Mutations in a nanobody designed against a YopX domain protein

An arginine, the only one in the binding site, sits on a strand next to a loop methionine in the target, a YopX protein domain-containing protein from Bacteroidales. The binder is a nanobody of 120 residues. All structures and binding effects here are computed estimates that await experimental confirmation.

Target sequence: MRRIAAHYIFWRQLYRMHYVELSDDHRLHGVFPLDGEIAGTEFYDGMLVVVVEGFNETNKLNGLNELNIEGSGVTNDVAIGDVVQLYRVHNGSSHQLF

Starting nanobody sequence: QVQLQESGGGLVQAGGSLRLSCAASGSISSDADMGWYRQAPGKQRELVAHSPNERMTFYADSVKGRFTISRDNAKNTVYLQMNSLKPEDTAVYYCNALLLIRLFLVNSYWGQGTQVTVSS

Modelled complex:
Amino acid sequence: MRRIAAHYIFWRQLYRMHYVELSDDHRLHGVFPLDGEIAGTEFYDGMLVVVVEGFNETNKLNGLNELNIEGSGVTNDVAIGDVVQLYRVHNGSSHQLF
Amino acid sequence: QVQLQESGGGLVQAGGSLRLSCAASGSISSDADMGWYRQAPGKQRELVAHSPNERMTFYADSVKGRFTISRDNAKNTVYLQMNSLKPEDTAVYYCNALLLIRLFLVNSYWGQGTQVTVSS
């Protein structure tokens, strides 16, 4: 079980100061409020976007795609128990973390 | 455009106290996550404390119980009260604001830094 926190988490909606909980095989267990530092929690500046496994359009998350991409459409098909990837969005760039 | 100005750094004896201030100007919302980072020579910049709003604070383990972050939203200012200072707290301290500009565009803004030196 792994907990990854950020200033923002996006999964179907925007969450502020939350963490994503992932199983060891990268399945989404949920998004929970961060109420102080929790042991074993990683913190990343910026936003983490929870996407389906195999997502490959990082430039659409970098604000370069502010013109036409709905953020909710990126994560709406992700459910609890799905294998997911986390993308970090910060300072005009995005990177897959996991 | 956001501009941040730190003040309050200086030289202090181990066990002493300092209070850092960071005044923000420009278009900054009350929703900005404001905080403090530090960088010692030859080391990576590390988080010290941040305050997403008036209700929440987060601290690095190395400073818990000694440092306190606070905000005065009326003055657009964030503070770092540093007590029980140790030589290992010696660093340049940077104010940071993290803003959600729009969905999927999150930017950090930094002050120029203020030197804190703790002598033994």

Numbering is sequential along each chain and follows no antibody scheme. Each candidate is made from the running best, initially the starting nanobody, and compared with it.

(1) On this prediction, L103Y with S108T would make binding much weaker. In the binder's CDR3, Leu103 rests on target Phe10, while Ser108 hydrogen-bonds to target His90 and, through the backbone, Asn91. The candidate has no reliable pose, so neither the larger ring nor the added methyl can be singled out.

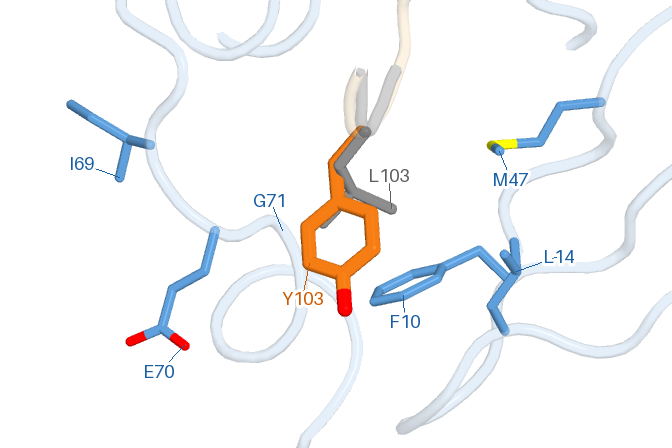
L103Y near target Phe10, Leu14 and Met47, with the old side chain gray, the new one orange and target residues blue. Throughout, dashed lines are the polar contacts of just the one model drawn; the text counts only contacts that most of the models share.

(2) Combining F104P and S108L in CDR3 is predicted to disfavor binding. Binder Phe104 lies against a hydrophobic patch that includes target Phe10, Met47 and Val49. Proline removes the aromatic ring and constrains the backbone, while leucine lacks the hydroxyl of Ser108. Either could matter, and no dependable model of the complex emerges.

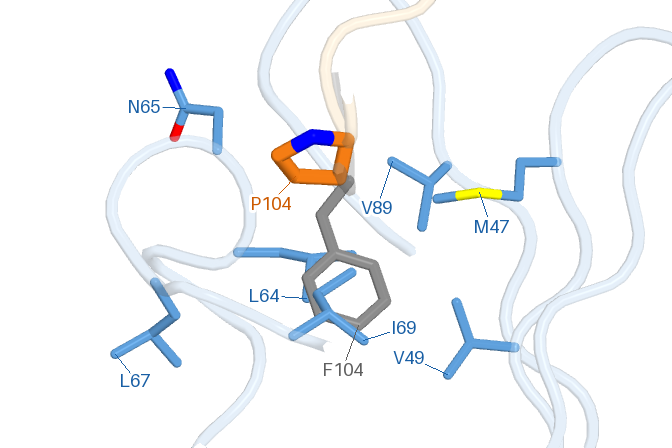
F104P near target Met47, Val49 and Val89.

(3) The sequence containing F58Y and L100I is expected to bind far more loosely. Binder Phe58, in CDR2, touches target Met17, Leu34 and Gly36, and Leu100, in CDR3, leans on target Tyr8. Both mutations look conservative, yet the candidate cannot be placed with confidence, and the cause is unresolved.

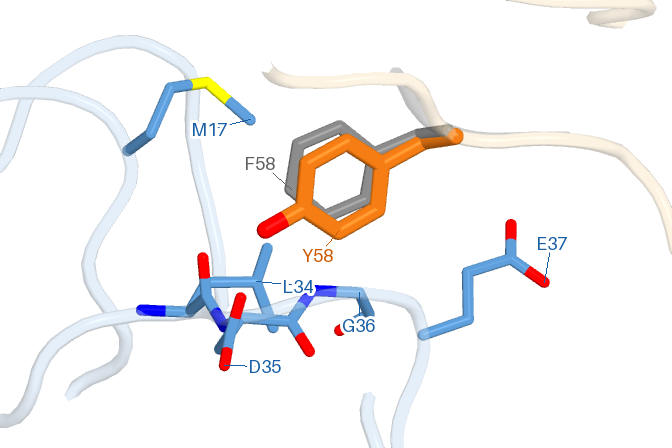
F58Y, laid onto the earlier design's pose, near target Met17, Leu34 and Gly36.

(4) After F58R and S108R, the modelled interface is plausibly about as stable as before. Binder Arg58 trades the phenylalanine's partners for target Phe43. Arg108 keeps the backbone bond to target Asn91 and forms a salt bridge with target Asp45, which loses its contacts with binder Tyr37 and Leu98. Gains and losses may cancel, and the starting nanobody remains the running best.

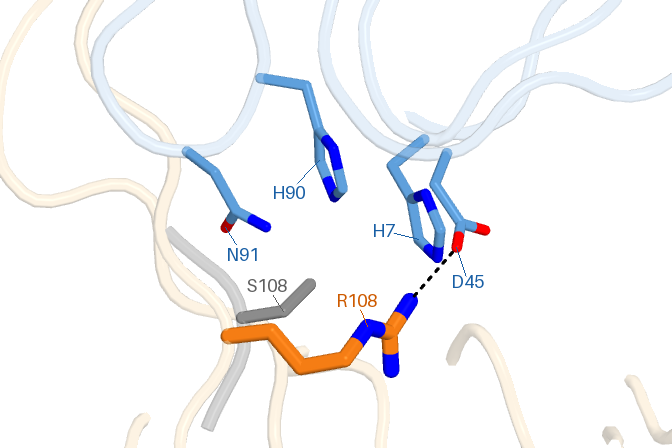
S108R near target Asp45, His90 and Asn91.

(5) For V106T, predicted affinity falls below that of the running best. Binder Val106, in CDR3, sits against target Gly46 and Met47 and pairs backbone to backbone with target Asn91. Threonine has nearly the same shape but replaces a methyl with a hydroxyl. No trustworthy pose results, suggesting that this spot prefers a nonpolar group.

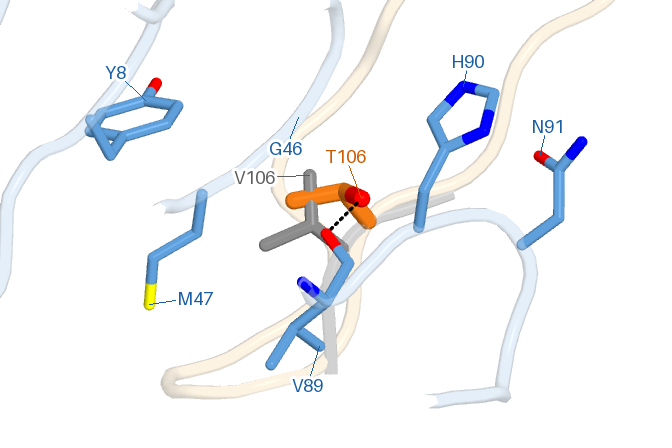
V106T near target Gly46, Met47 and Asn91.

(6) By this estimate, F58L would make binding stronger. Binder Leu58 keeps the contact with target Leu34 and reaches Asp35 in place of Met17 and Gly36. Elsewhere, binder Asp33 takes over from Asp31 in the salt bridge to target Arg16, and binder Asn96 gains a hydrogen bond to target His7. Those from binder Tyr37 to target Asp45 and binder Ser108 to target His90 disappear. The smaller side chain may let the whole nanobody settle differently, and F58L is carried forward.

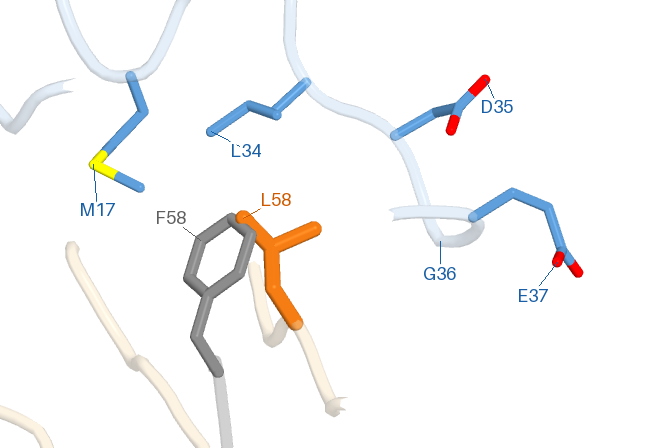
F58L near target Met17, Leu34 and Asp35.

(7) Introducing L100E and L103D into CDR3 strongly disfavors binding in the prediction. The binder's leucines cover target Tyr8 and the Phe10–Leu14 pair, respectively. The candidate lacks a credible pose, possibly because carboxylates are costly to bury against such surfaces, though the two mutations cannot be separated.

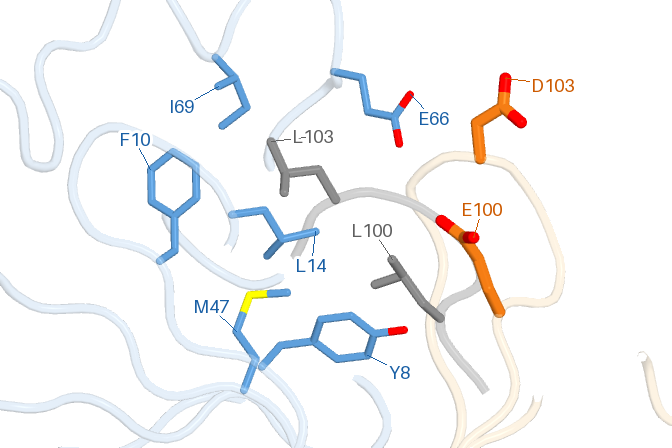
L103D and L100E, laid onto the earlier design's pose, near target Tyr8, Phe10 and Leu14.

(8) The sequence containing L98V is predicted to bind more tightly. In the binder's CDR3, Leu98 touches target His7, Tyr8 and Gly46, whereas Val98 touches only His7. Binder Tyr37 now hydrogen-bonds to that histidine, and binder Asp61 gains a backbone bond to target Gly36. Binder Asp33 leaves target His7, and binder Pro52 loses its backbone bond to target Arg16. A shorter nonpolar side chain may let the framework sit closer, and L98V joins the running best.

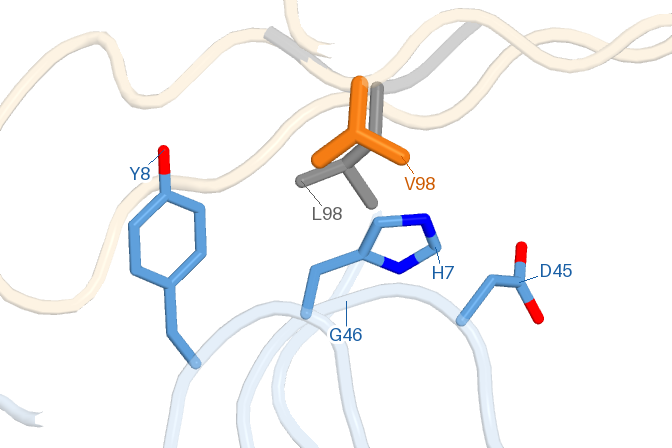
L98V near target His7, Tyr8 and Gly46.

(9) With N107W, the computed interface is plausibly about as stable as before. Binder Asn107, in CDR3, only grazes target Asn91 and Gly92, while tryptophan lies against both. The added contact with this loop brings no clear benefit and is not kept.

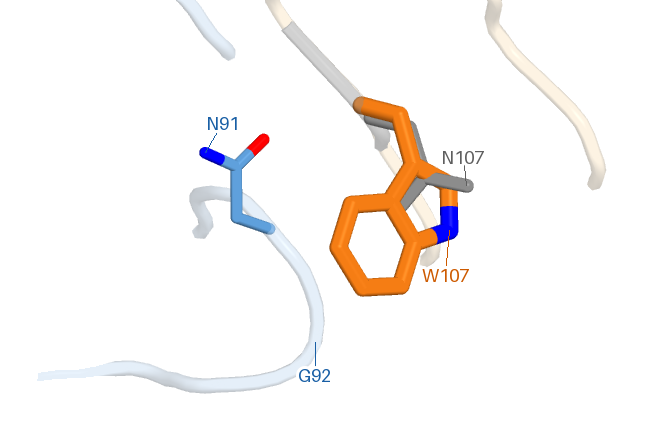
N107W near target Asn91 and Gly92.

(10) For V98S, predicted affinity is greatly diminished. Serine replaces the binder's nonpolar contact with target His7 by a small polar group, and the model no longer settles on a pose. Taken with leucine and valine, this suggests that shortening the side chain helps only while it still provides hydrophobic cover.

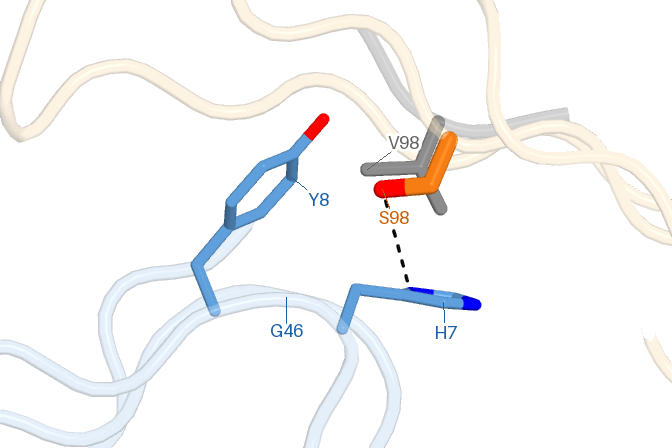
V98S near target His7, Tyr8 and Gly46.

(11) On this prediction, S108N would make binding much weaker. In the running best, binder Ser108 hydrogen-bonds to target Asp45. Asparagine still touches Asp45 and keeps the backbone bond to target Asn91, but its side chain bonds to target His90 instead. Farther off, binder Leu58 and Asp61 lose contacts with target Asp35 and Gly36, despite gains at target His7, Arg16 and Phe43. Losing the polar link to Asp45 may matter, since the tolerated arginine in candidate 4 supplies one. Size alone is an unlikely cause.

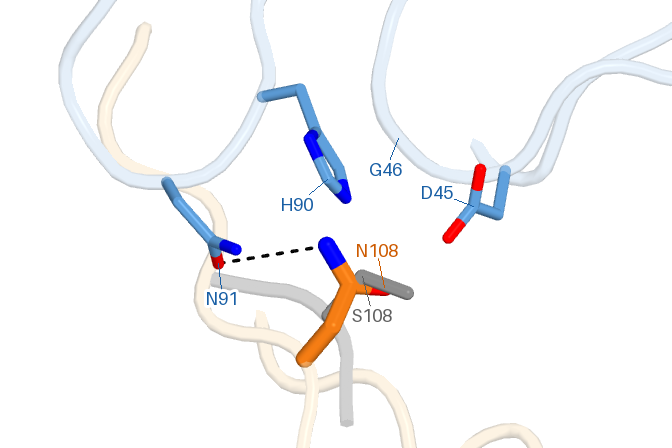
S108N near target Asp45, His90 and Asn91.

(12) Pairing P52F with M56R in CDR2 is predicted to favor binding. Neither original residue has a lasting target contact in the running best. Binder Phe52 now lies against target Arg16 and Met17, both good partners for an aromatic ring. Binder Glu54 gains a salt bridge to Arg16, and binder Leu47 and Leu58 close in on Met17. Binder Arg56, however, brings a like charge near target Arg16. Neither mutation can be credited alone, and both are carried forward.

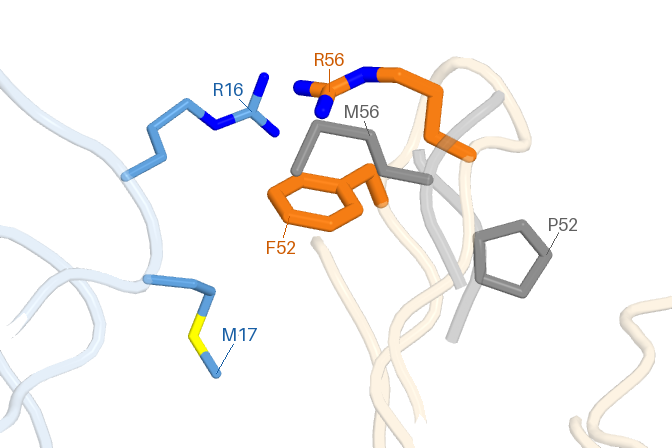
P52F and M56R near target Arg16 and Met17.

(13) The sequence containing T57A is expected to bind about as tightly as the running best. Neither threonine nor alanine at this CDR2 position consistently reaches the target. Binder Phe104 picks up target Leu64, while binder Leu58 and Lys64 release target Met17 and Asp35, respectively. The mutation is not kept.

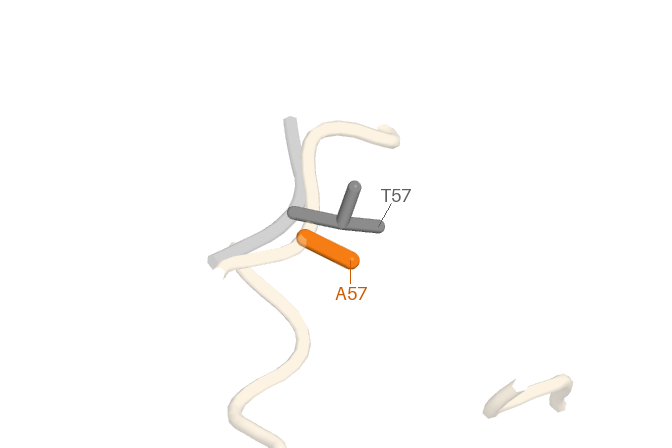
T57A, with no target residue close enough to be drawn.

(14) After N107W, now on the updated running best, the modelled interface is plausibly no more or less stable. The binder's tryptophan again turns a glancing contact into packing against target Asn91 and Gly92. This loop surface seems to reward extra bulk very little, and Asn107 stays.

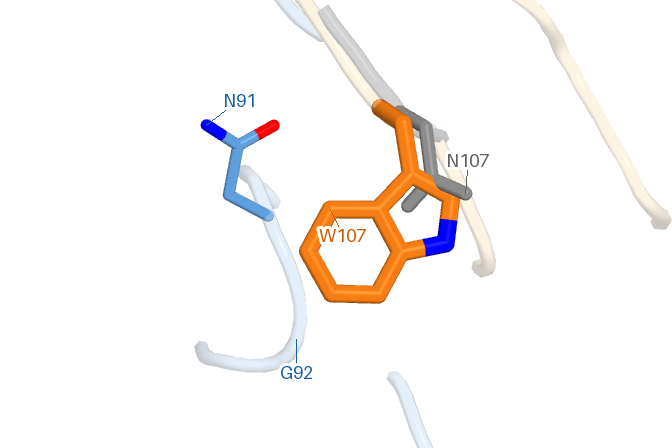
N107W near target Asn91 and Gly92.

(15) For N53D, predicted affinity is roughly retained. A negative charge in CDR2 might be expected to suit target Arg16, but binder Asp53, like the asparagine, only brushes it. Binder Phe52 gains a backbone bond to that arginine while binder Glu54 loses its salt bridge, among other shifts that may offset one another. The running best is unchanged.

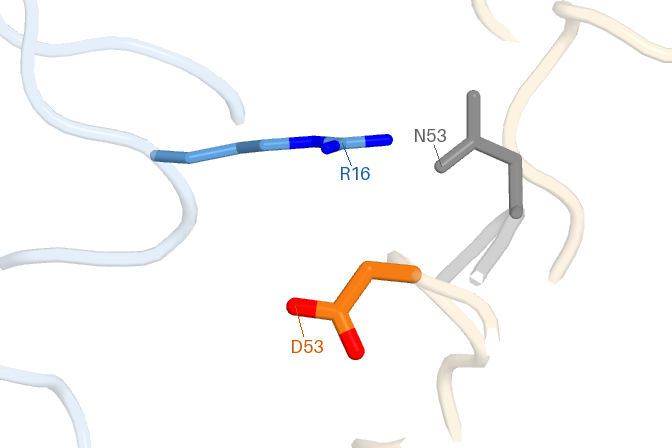
N53D near target Arg16.

(16) By this estimate, N53D together with N107W would make binding essentially no different. Binder Trp107 covers target Asn91 and Gly92, Asp53 stays at the fringe of target Arg16, and the salt bridge from binder Glu54 is again lost. The individually neutral mutations show no synergy and are not kept.

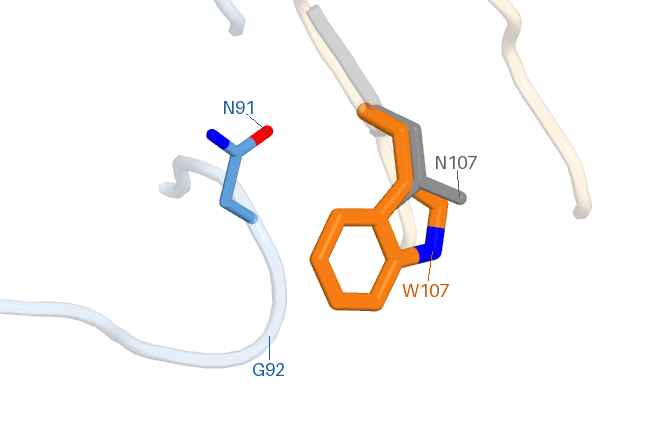
N107W near target Asn91 and Gly92.

(17) Placing L100N in CDR3 is computed to strongly disfavor binding. Asparagine is close to leucine in size but polar, and the candidate has no reliable pose. Binder Leu100 therefore appears important for covering target Tyr8. Shape may count too, since the candidate carrying isoleucine also fares poorly, albeit with a second mutation.

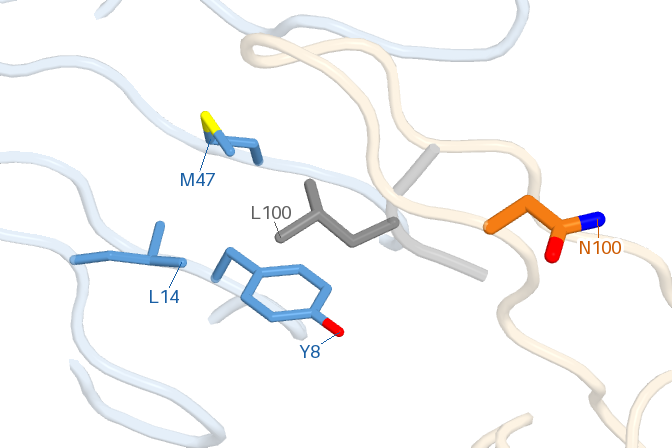
L100N, laid onto the earlier design's pose, near target Tyr8, Leu14 and Met47.

(18) The sequence containing F52L and V106L is predicted to bind far more loosely. Binder Leu52 keeps the contacts with target Arg16 and Met17 and adds a backbone bond to Arg16. Binder Leu106 retains target Tyr8, Gly46 and the backbone pairing with Asn91, but exchanges Met47 for Val89. Binder Lys64 and Ser108 lose contacts with target Asp35 and Asp45, respectively, and binder Arg56 no longer crowds target Arg16. These modest shifts do not explain so large a drop, nor show which mutation causes it.

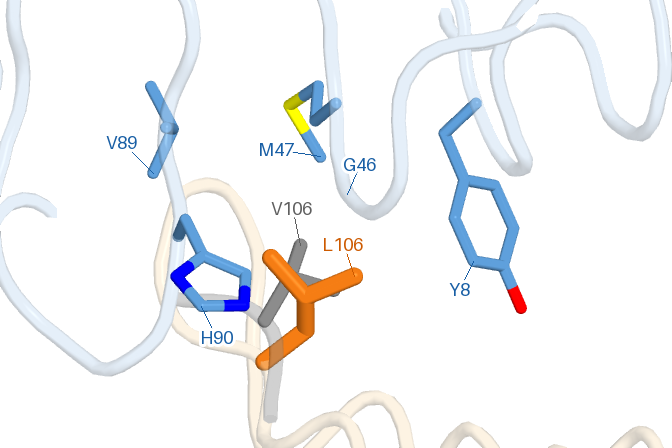
V106L near target Tyr8, Met47 and Val89.

The overall best is candidate 12, carrying P52F, M56R, F58L and L98V. It is predicted to bind far better than the starting nanobody, although its modelled interface is only moderately certain.

Final nanobody sequence: QVQLQESGGGLVQAGGSLRLSCAASGSISSDADMGWYRQAPGKQRELVAHSFNERRTLYADSVKGRFTISRDNAKNTVYLQMNSLKPEDTAVYYCNAVLLIRLFLVNSYWGQGTQVTVSS

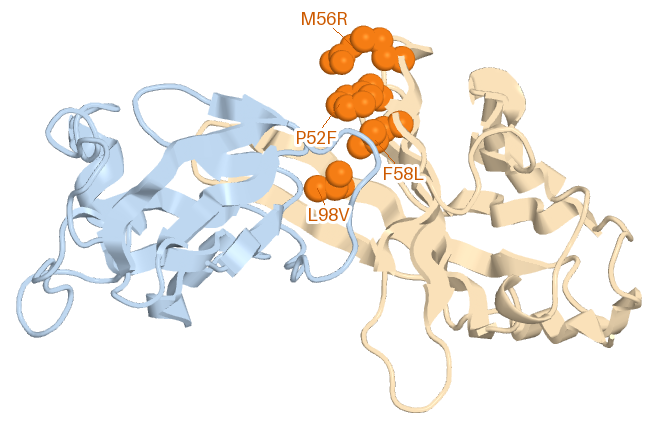
The final complex, with the target pale blue, the binder pale orange and side chains that differ from the start as orange spheres.

Against this target, the predictions favor a hydrophobic CDR3. In the binder, Val98 covers target His7, Leu100 covers Tyr8, Leu103 and Phe104 cover the patch around Phe10, and Val106 rests on Gly46 and Met47 while pairing with the Asn91 backbone. Single mutations support compact nonpolar side chains at binder positions 98 and 106 and leucine at 100; the evidence for 103 and 104 comes only from paired mutations. Binder position 108 appears to need a polar partner for target Asp45, such as serine.

On the CDR2 side, the predictions favor leucine at binder position 58 against target Leu34, and Phe52 together with Arg56 beside target Arg16 and Met17. Binder Asp33 and Glu54 supply the negative charge that complements Arg16. The mutations tried at binder positions 53, 57 and 107 make little predicted difference. Those to avoid are polar side chains at 98, 100 or 106, asparagine at 108, and F52L combined with V106L.